Target, arsenate reductase (glutaredoxin) from a Flavobacteriaceae bacterium: MLIYHNPRCRKSREALDYLNQLNIDLSIILYLSNPLNKKNIIDLLSKLKIKAIDLVRKNELLWKSDYSKKILNEDEVISIIIDNPKLIERPVIEYKETAVIARPIEKLYDFLKNIKP

Starting antibody Fv: VH: EVQLQESGPSLVKPSQTLSLTCSVTGDSVDRELWSWIRKFPGNKLEYMGYINLFGRTNYHPSLKSRISITRDTSKNQYYLQLNSVTTEDTATYYCASSFLDVWGAGTTVTVSS VL: DIVLTQSPATLSVTPGDSVSLSCRASQSIGESLHWYQQKSHESPRLLIKYVYDLESGIPSRFSGSGSGTDFTLSINSVETEDFGMYFCQQSEKGLRTFGGGTKLEIK

Co-folded model of the target and the binder:
């Protein structure tokens, strides 16, 4: 199981703490230090079953100032995410061909119950 | 909104089994991790253990030989069983949610003959 | 097994005083250190998660600092409702553990 983790984010810390108490095989991806490429983002969006705009933290100052007023296609949003990994909503939990954005934490609970790792 | 309430006896004799119930409302008992904690006379807290969403448990090493935490999803409850109690098990017992941010009101259990 | 040592055991103060409560871990726990308050006849109340993050509804006079093994809870200008027990708790490794507590009492 993979967690896309921001150690500065409380919700990301809570998800990691919770997962560590389940005795599961967990790998941590520090996506701010080791940025995701285009293939990684496309694969993640497919597992999440969302559009790129739904992965964006729309409350970020960068997004509000530079992008919120623009009409952007899918490829343009993906390119913005690649260039600005801080715009990625977190944490993201991935298991095999499925993933979830654990916000609120109850989404992680439901995800884990359905996949039974 | 999640709420927790402990229930059980207030008095247990030495060598008997202490059995407590935590009733959960606002969440499902098989959805997250649920804890038992106790506070001794003198205000010391001890984390006793948990049951996770998969029904797996983990216990304080000093309690492993005599503690059991179980659940009943149909009643939305989880339970503490502590075998072979002594006067040193006299404490206020709390149930708590996975991040220890939601606690029951606590139930005081005295172990005395 | 991670031991948390709180000091002092008791702190007697007058309302309006500023105080600092210490928590020391037996090994590094990063920032996985949380603070609780427990008043008489009440359940423990979470004050601060992950060293710095105040819970909703907690007054701004409470703050936390530290990392690794040494942590501090600070109360700027203690109010009468602040008297009670204070506990640190770690979630980095193994089962969660609590510190021995500090009693904050009126002088």
């Amino acid at each position: 199981m993979l967690i896309y983790h921001n150690p500065r984010c409380r919700k990301s810390r809570e998800a990691l703490d919770y997962l560590n108490q389940l005795n599961i095989d967990l790998s941590i991806i520090l996506y701010l230090s080791n940025p995701l490429n285009k293939k990684n983002i496309i694969d993640l969006l497919s597992k999440l079953k969302i559009k790129a705009i739904d992965l964006v933290r729309k409350n970020e100052l960068l997004w509000k100032s530079d992008y919120s007023k623009k009409i952007l296609n899918e490829d343009e949003v993906i390119s913005i995410i690649i260039d600005n990994p801080k715009l990625i909503e977190r944490p993201v939990i991935e298991y095999k061909e499925t993933a979830v954005i654990a916000r609120p934490i109850e989404k992680l609970y439901d995800f884990l119950k359905n996949i039974k790792p | 909104e999640v709420q927790l309430q402990e229930s059980g006896p207030s008095l247990v004799k030495p060598s008997q089994t202490l059995s407590l119930t935590c009733s959960v409302t606002g969440d499902s008992v098989d959805r997250e991790l649920w804890s038992w904690i106790r506070k001794f006379p003198g205000n010391k807290l001890e984390y006793m253990g948990y049951i996770n969403l998969f029904g797996r448990t983990n216990y304080h090493p000093s309690l492993k030989s005599r503690i059991s935490i179980t659940r009943d999803t149909s009643k939305n409850q989880y339970y503490l069983q502590l075998n072979s109690v002594t006067t040193e098990d006299t404490a206020t017992y709390y149930c708590a949610s996975s991040f220890l941010d939601v606690w029951g009101a606590g139930t005081t259990v005295t172990v005395s003959s | 097994d991670i031991v948390l040592t709180q000091s002092p055991a008791t702190l007697s103060v007058t309302p309006g005083d500023s105080v600092s409560l210490s928590c020391r871990a037996s090994q590094s726990i990063g920032e996985s250190l949380h603070w609780y308050q427990q008043k008489s006849h009440e359940s423990p109340r979470l004050l601060i998660k992950y060293v710095y993050d105040l819970e909703s509804g907690i007054p701004s006079r409470f703050s936390g600092s530290g990392s690794g093994t040494d942590f501090t809870l600070s109360i700027n200008s203690v109010e009468t409702e602040d008297f009670g027990m204070y506990f640190c708790q770690q979630s980095e490794k193994g089962l969660r553990t609590f510190g021995g507590g500090t009693k904050l009492e009126i002088k």

The site was mostly helical, spanning target residues from Arg10 to Ile24 and from Ile105 to Pro117. Charged side chains flanked a hydrophobic patch formed by Tyr18, Leu22, Ile105, Tyr109 and Leu112. Antibody residues are labelled VH or VL and numbered sequentially along each chain; unlabelled residues are the target's. All structures and binding effects described here were computed, not measured. Each trial began from the running best, and edits were carried forward only where stated.

## Trial 1: VH 53 and 99, VL 91

VH Leu53 to Tyr, VH Phe99 to Gly and VL Ser91 to Trp were combined. The leucine had contacted Tyr18, Leu22 and Leu112, the phenylalanine Glu14, Tyr18 and Ile105, and the serine had grazed Asp17. Predicted affinity fell sharply. No reliable binding mode emerged, and the edits' effects could not be separated.

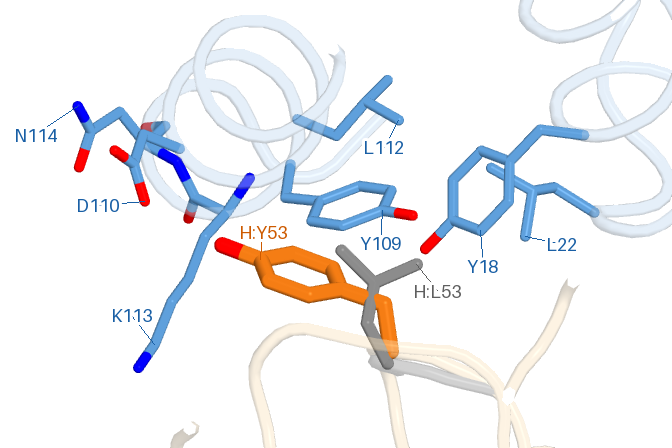
VH Leu53 to Tyr, overlaid on the earlier pose, with the old side chain gray, the new one orange and target residues including Tyr18, Leu22 and Leu112 blue. The close-ups each come from a single predicted structure, whose polar contacts are dashed; only those that persist from model to model count as bonds in the text.

## Trial 2: VH 32, 99 and 101

The edits were VH Glu32 to Thr, VH Phe99 to His and VH Asp101 to Glu. The glutamate had rested against Tyr18 and Tyr109, sharing Tyr18 with the phenylalanine; the aspartate had no lasting contact. The variant ranked lower. Threonine retained Tyr109, and histidine reached only Glu14, hydrogen-bonding to its backbone. Smaller or more polar groups probably covered the hydrophobic patch less well.

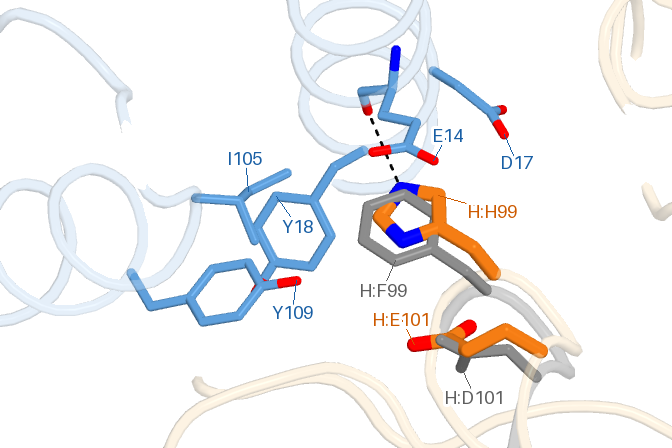
VH Phe99 to His and VH Asp101 to Glu, with Glu14, Tyr18 and Ile105.

## Trial 3: VH 33, VL 50 and 96

VH Leu33 to Ile accompanied VL Tyr50 to Lys and VL Arg96 to His. The leucine had touched Tyr18 and Gln21, the tyrosine had lain across Arg10, Arg13 and Glu14, and the arginine had paired with Asp17. Computed binding went down steeply, and the complex could not be placed reliably. Lysine beside two target arginines may have contributed through repulsion.

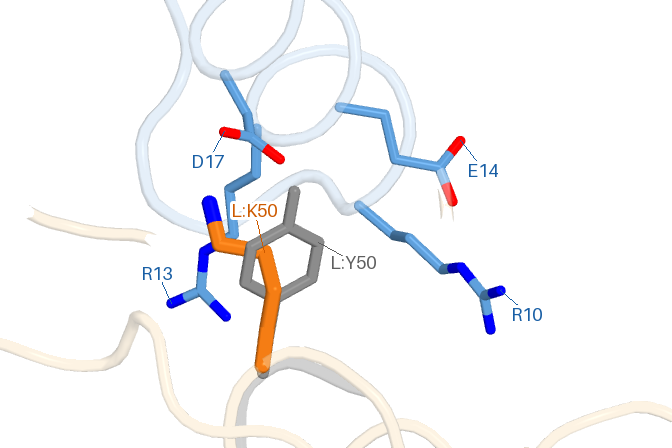
VL Tyr50 to Lys, overlaid on the earlier pose beside Arg10, Arg13 and Glu14.

## Trial 4: VH 53

VH Leu53 to Tyr was tried alone, in CDR-H2 facing Tyr18, Leu22 and Leu112. It was predicted to diminish binding greatly. No dependable pose remained, suggesting that the hydrophobic patch could not accommodate a larger, polar-tipped ring here.

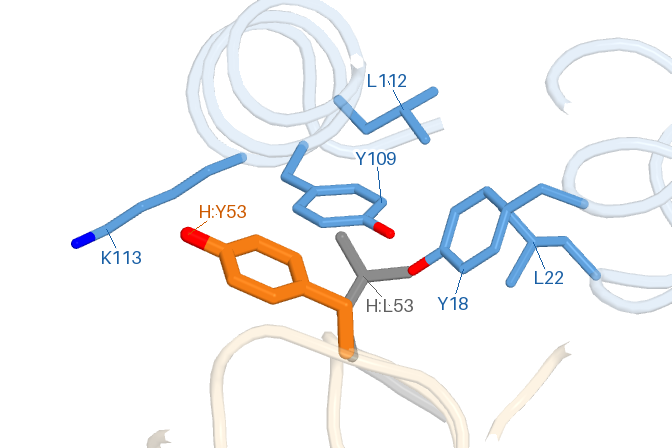
VH Leu53 to Tyr among Tyr18, Leu22 and Leu112.

## Trial 5: VL 96

VL Arg96 to Tyr replaced the CDR-L3 residue salt-bridged to Asp17. Predicted affinity was essentially unchanged. Tyrosine leaned on Gln21 and hydrogen-bonded to it, plausibly offsetting the lost charge pair.

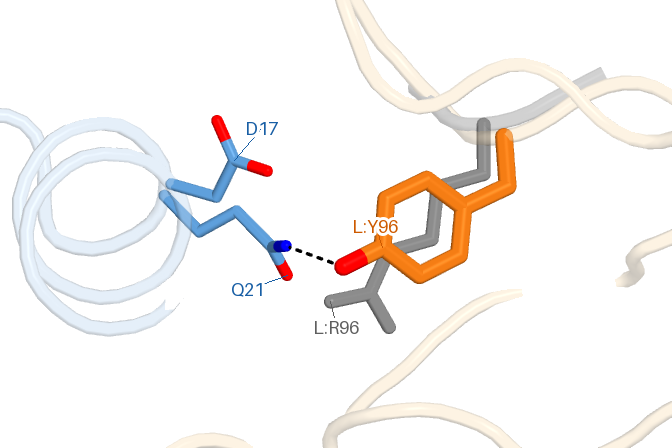
VL Arg96 to Tyr, with Asp17 and Gln21.

## Trial 6: VH 56

VH Arg56 to Trp altered a CDR-H2 residue that only brushed Leu22. The variant was predicted to bind far worse and lacked a well-defined pose. That slight original contact did not explain so large a loss.

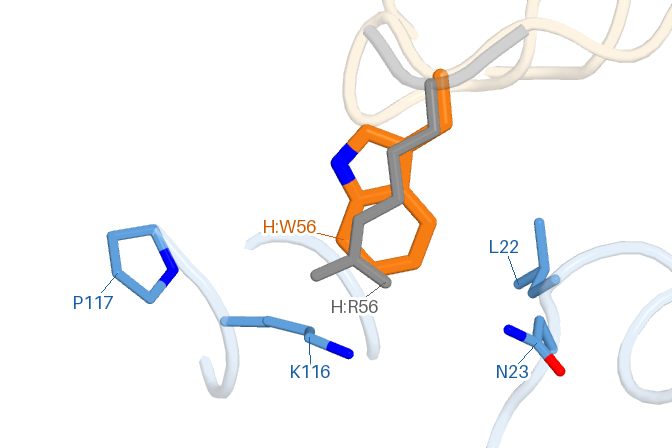
VH Arg56 to Trp near Leu22, Asn23 and Pro117.

## Trial 7: VH 31

VH Arg31 to Gly removed a CDR-H1 side chain that lay against Glu106 and Tyr109 and formed a salt bridge with Asp110. Predicted affinity fell steeply, leaving no credible pose. Losing both packing and charge pairing was a likely cause, perhaps compounded by glycine's flexibility.

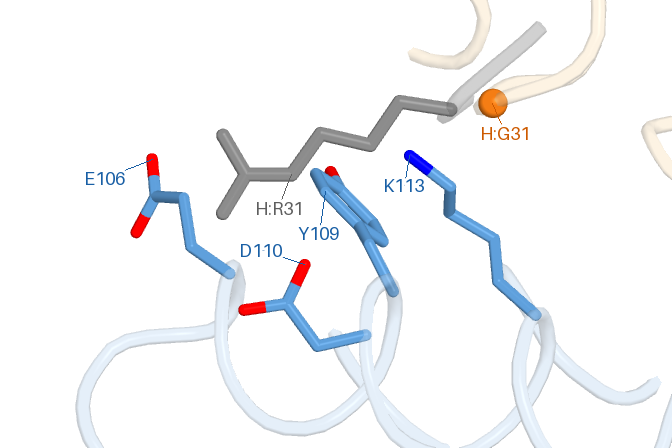
VH Arg31 to Gly opposite Glu106, Tyr109 and Asp110.

## Trial 8: VH 99, VL 53 and 54

VH Phe99 to Leu came with VL Asp53 to Glu and VL Leu54 to Phe. The old residues had touched, respectively, Glu14, Tyr18 and Ile105; Arg10; and nothing consistently. The design ranked about level with the running best. VH Leu99 kept only Glu14, VL Glu53 added a salt bridge to Arg13, and VL Phe54 skimmed Arg10. Gains and losses may have cancelled.

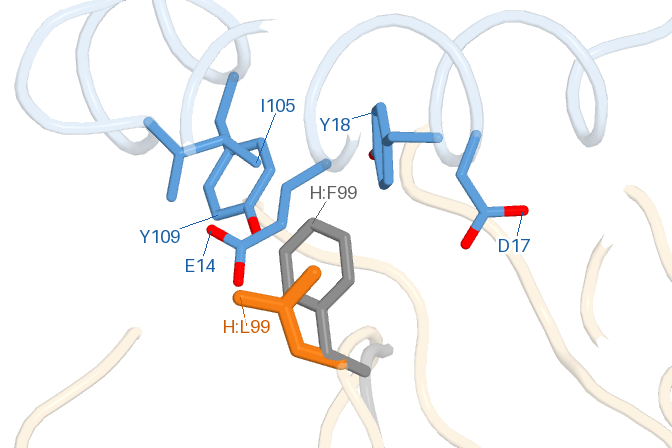
VH Phe99 to Leu, with Glu14, Tyr18 and Ile105.

## Trial 9: VH 31

VH Arg31 to Leu put a nonpolar group where arginine had met Glu106, Tyr109 and Asp110. Computed binding went down. Leucine touched Lys113 instead. Its milder penalty than glycine's suggested that bulk helped but could not replace arginine's reach and charge.

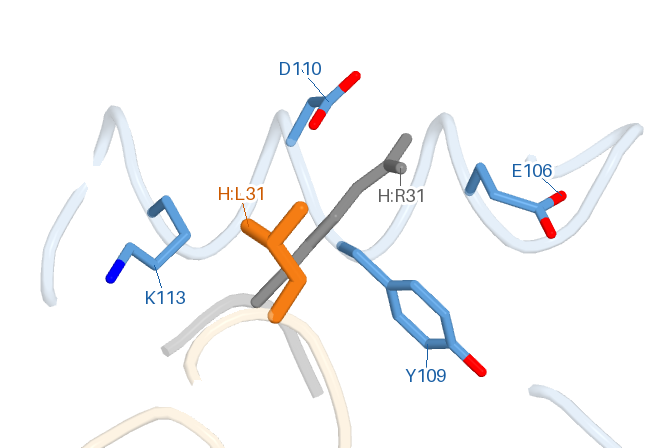
VH Arg31 to Leu near Asp110 and Lys113.

## Trial 10: VH 99

VH Phe99 to Tyr added a hydroxyl to the CDR-H3 ring lodged against Glu14, Tyr18 and Ile105. The variant ranked far lower, with no trustworthy pose. The hydroxyl probably lacked room or a hydrogen-bonding partner, consistent with the earlier tolerance of a variant carrying nonpolar leucine here.

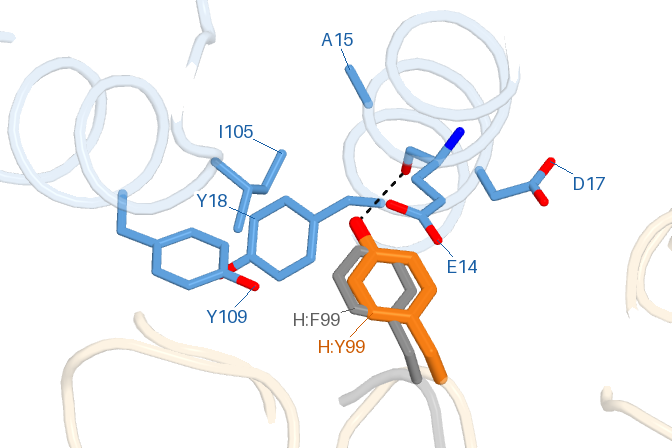
VH Phe99 to Tyr among Glu14, Ala15, Tyr18 and Ile105.

## Trial 11: VH 30, 31 and 50

This trial joined VH Asp30 to Ser, VH Arg31 to Gln and VH Tyr50 to Phe. The original residues had formed salt bridges with Lys113 and Asp110 and a hydrogen bond to the Gln21 backbone, respectively. Together the edits were predicted to diminish binding severely. The pose was uncertain, but removing both charges and the hydroxyl offered a plausible collective explanation.

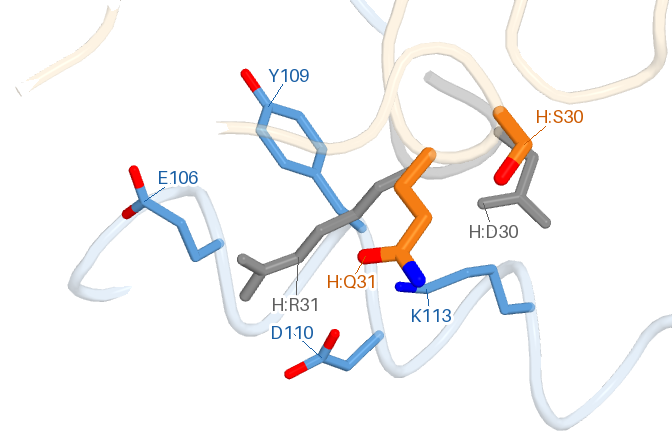
VH Arg31 to Gln and VH Asp30 to Ser, with Asp110 and Lys113.

## Trial 12: VL 94

VL Gly94 to Thr added a side chain at a CDR-L3 position with no persistent target contact. Predicted affinity rose greatly, and the edit entered the running best. Threonine settled against Asn20 and Gln21, although VH Phe54 lost Leu112 and VL Tyr50 lost its hydrogen bonds to the target backbone. Filling unused space, and perhaps stiffening the loop, apparently outweighed those losses.

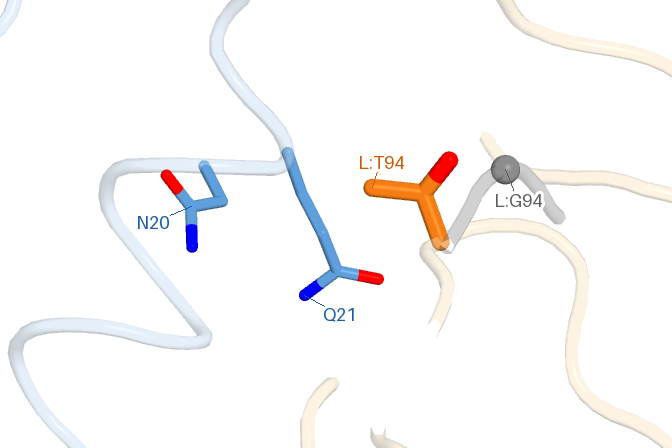
VL Gly94 to Thr beside Asn20 and Gln21.

## Trial 13: VL 32

VL Ser32 to Lys lengthened a CDR-L1 residue that had not stably engaged the target. Computed binding held roughly steady. Lysine paired with Asp17 and VL Tyr50 gained hydrogen bonds, but VL Arg96 lost its own bridge to Asp17 and VH Leu53 left Tyr18. One salt bridge seemed merely to replace another.

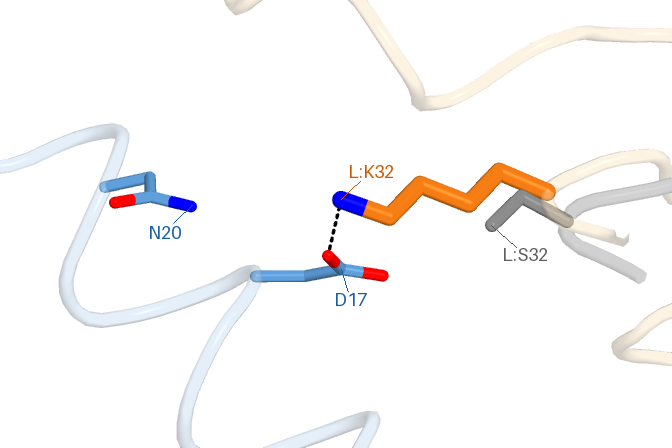
VL Ser32 to Lys, with Asp17 and Asn20.

## Trial 14: VH 31 and 33, VL 96

VH Arg31 to Glu, VH Leu33 to Lys and VL Arg96 to Glu were made together. The arginines had paired with Asp110 and Asp17, and the leucine had covered Tyr18 and Gln21. The variant was predicted to bind much worse, and its placement was unresolved. Acids facing acids and a charge on the hydrophobic patch could each have contributed.

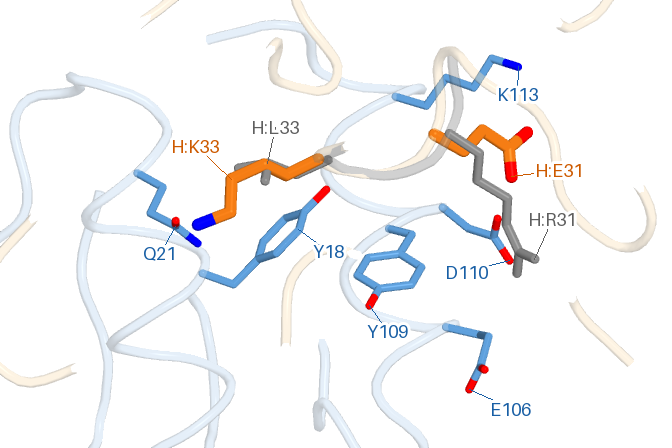
VH Arg31 to Glu and VH Leu33 to Lys, overlaid on the earlier pose near Tyr18, Gln21 and Asp110.

## Trial 15: VH 52 and 98, VL 96

The edits were VH Asn52 to Asp, VH Ser98 to Pro and VL Arg96 to Tyr. Asparagine had touched Leu22, serine Tyr18, and arginine Asp17 and Gln21. The design ranked far lower. The replacements kept those partners except Asp17, but VH Leu53 lost Leu112, VH Phe54 lost Leu22, and VH Glu32 approached the like-charged Glu106. Proline may have distorted CDR-H3 and shifted the interface, though it was not tested alone.

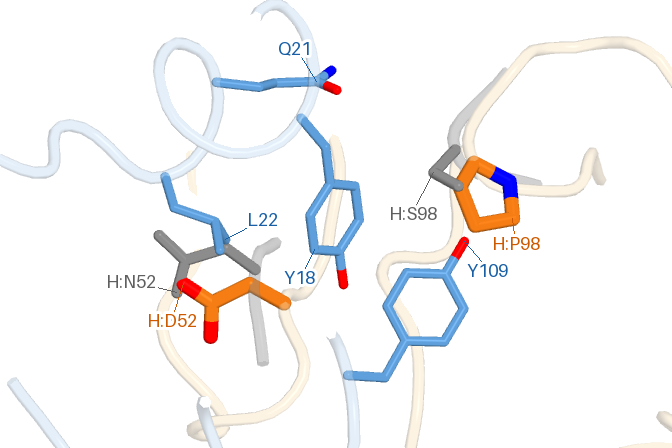
VH Ser98 to Pro and VH Asn52 to Asp, with Tyr18 and Leu22.

## Trial 16: VH 52 and 54, VL 31

VH Asn52 to Asp was combined with VH Phe54 to Trp and VL Glu31 to Ile. Asparagine had contacted Leu22, phenylalanine Leu22 and Pro117, and glutamate had paired with Arg13. The set was predicted to boost binding and was carried forward. Tryptophan kept the old contacts, added Ile24 and Leu112, and hydrogen-bonded to the backbone of Leu112 and Ile115. Aspartate stayed on Leu22, while isoleucine rested against Arg13 without a salt bridge. The larger ring, with its NH donor, was a plausible contributor, but no edit was isolated.

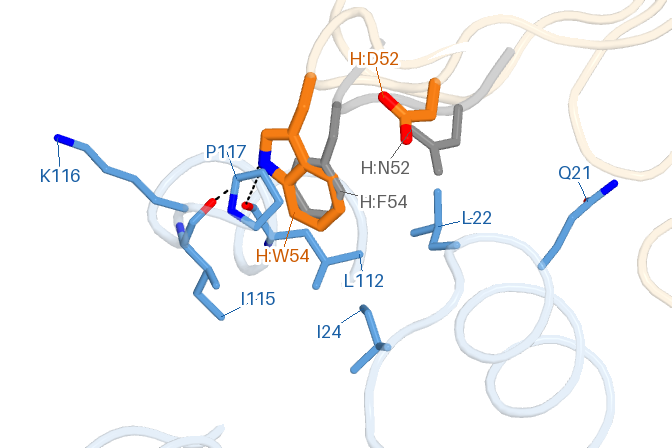
VH Phe54 to Trp and VH Asn52 to Asp, with Leu22, Ile24, Leu112, Ile115 and Pro117.

## Resulting design and target preferences

The overall best carried VL Gly94 to Thr, VH Asn52 to Asp, VH Phe54 to Trp and VL Glu31 to Ile. It ranked far higher than the start, with a confidently modelled interface.

Final sequences: VH: EVQLQESGPSLVKPSQTLSLTCSVTGDSVDRELWSWIRKFPGNKLEYMGYIDLWGRTNYHPSLKSRISITRDTSKNQYYLQLNSVTTEDTATYYCASSFLDVWGAGTTVTVSS VL: DIVLTQSPATLSVTPGDSVSLSCRASQSIGISLHWYQQKSHESPRLLIKYVYDLESGIPSRFSGSGSGTDFTLSINSVETEDFGMYFCQQSEKTLRTFGGGTKLEIK

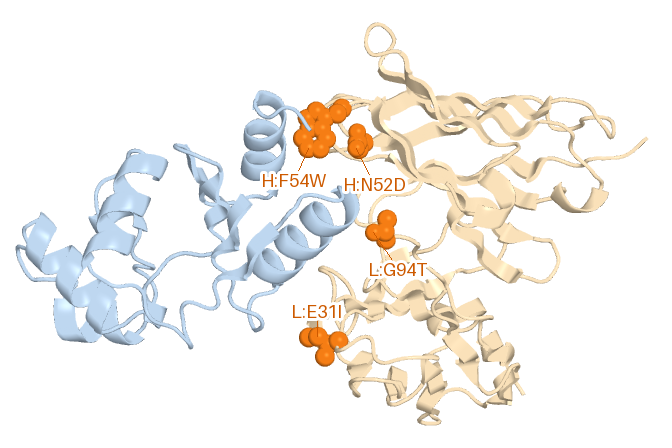
The final complex, with the target pale blue, the binder pale orange and side chains differing from the start as orange spheres.

The predictions favored closely fitting nonpolar side chains over the hydrophobic patch, with leucine at VH 53 and phenylalanine at VH 99, alongside the retained VH Leu33. At the rim, they favored a long, positive arginine at VH 31 facing Asp110, a small threonine at VL 94 beside Asn20, and keeping VH Arg56. Tryptophan at VH 54, against the target's C-terminal segment, was favored together with VH Asp52 and VL Ile31. The best model also kept VH Asp30 paired with Lys113, VH Tyr50 on Gln21, and VL Tyr50 along the helix from Arg10 to Asp17.

Exchanging polar partners around Asp17 brought no predicted gain. The predictions argued against tyrosine at VH 53 or 99, tryptophan at VH 56, and glycine or leucine at VH 31. Less certainly, because these edits came in groups, they disfavored like charges across the interface, lysine on the hydrophobic patch and proline at VH 98.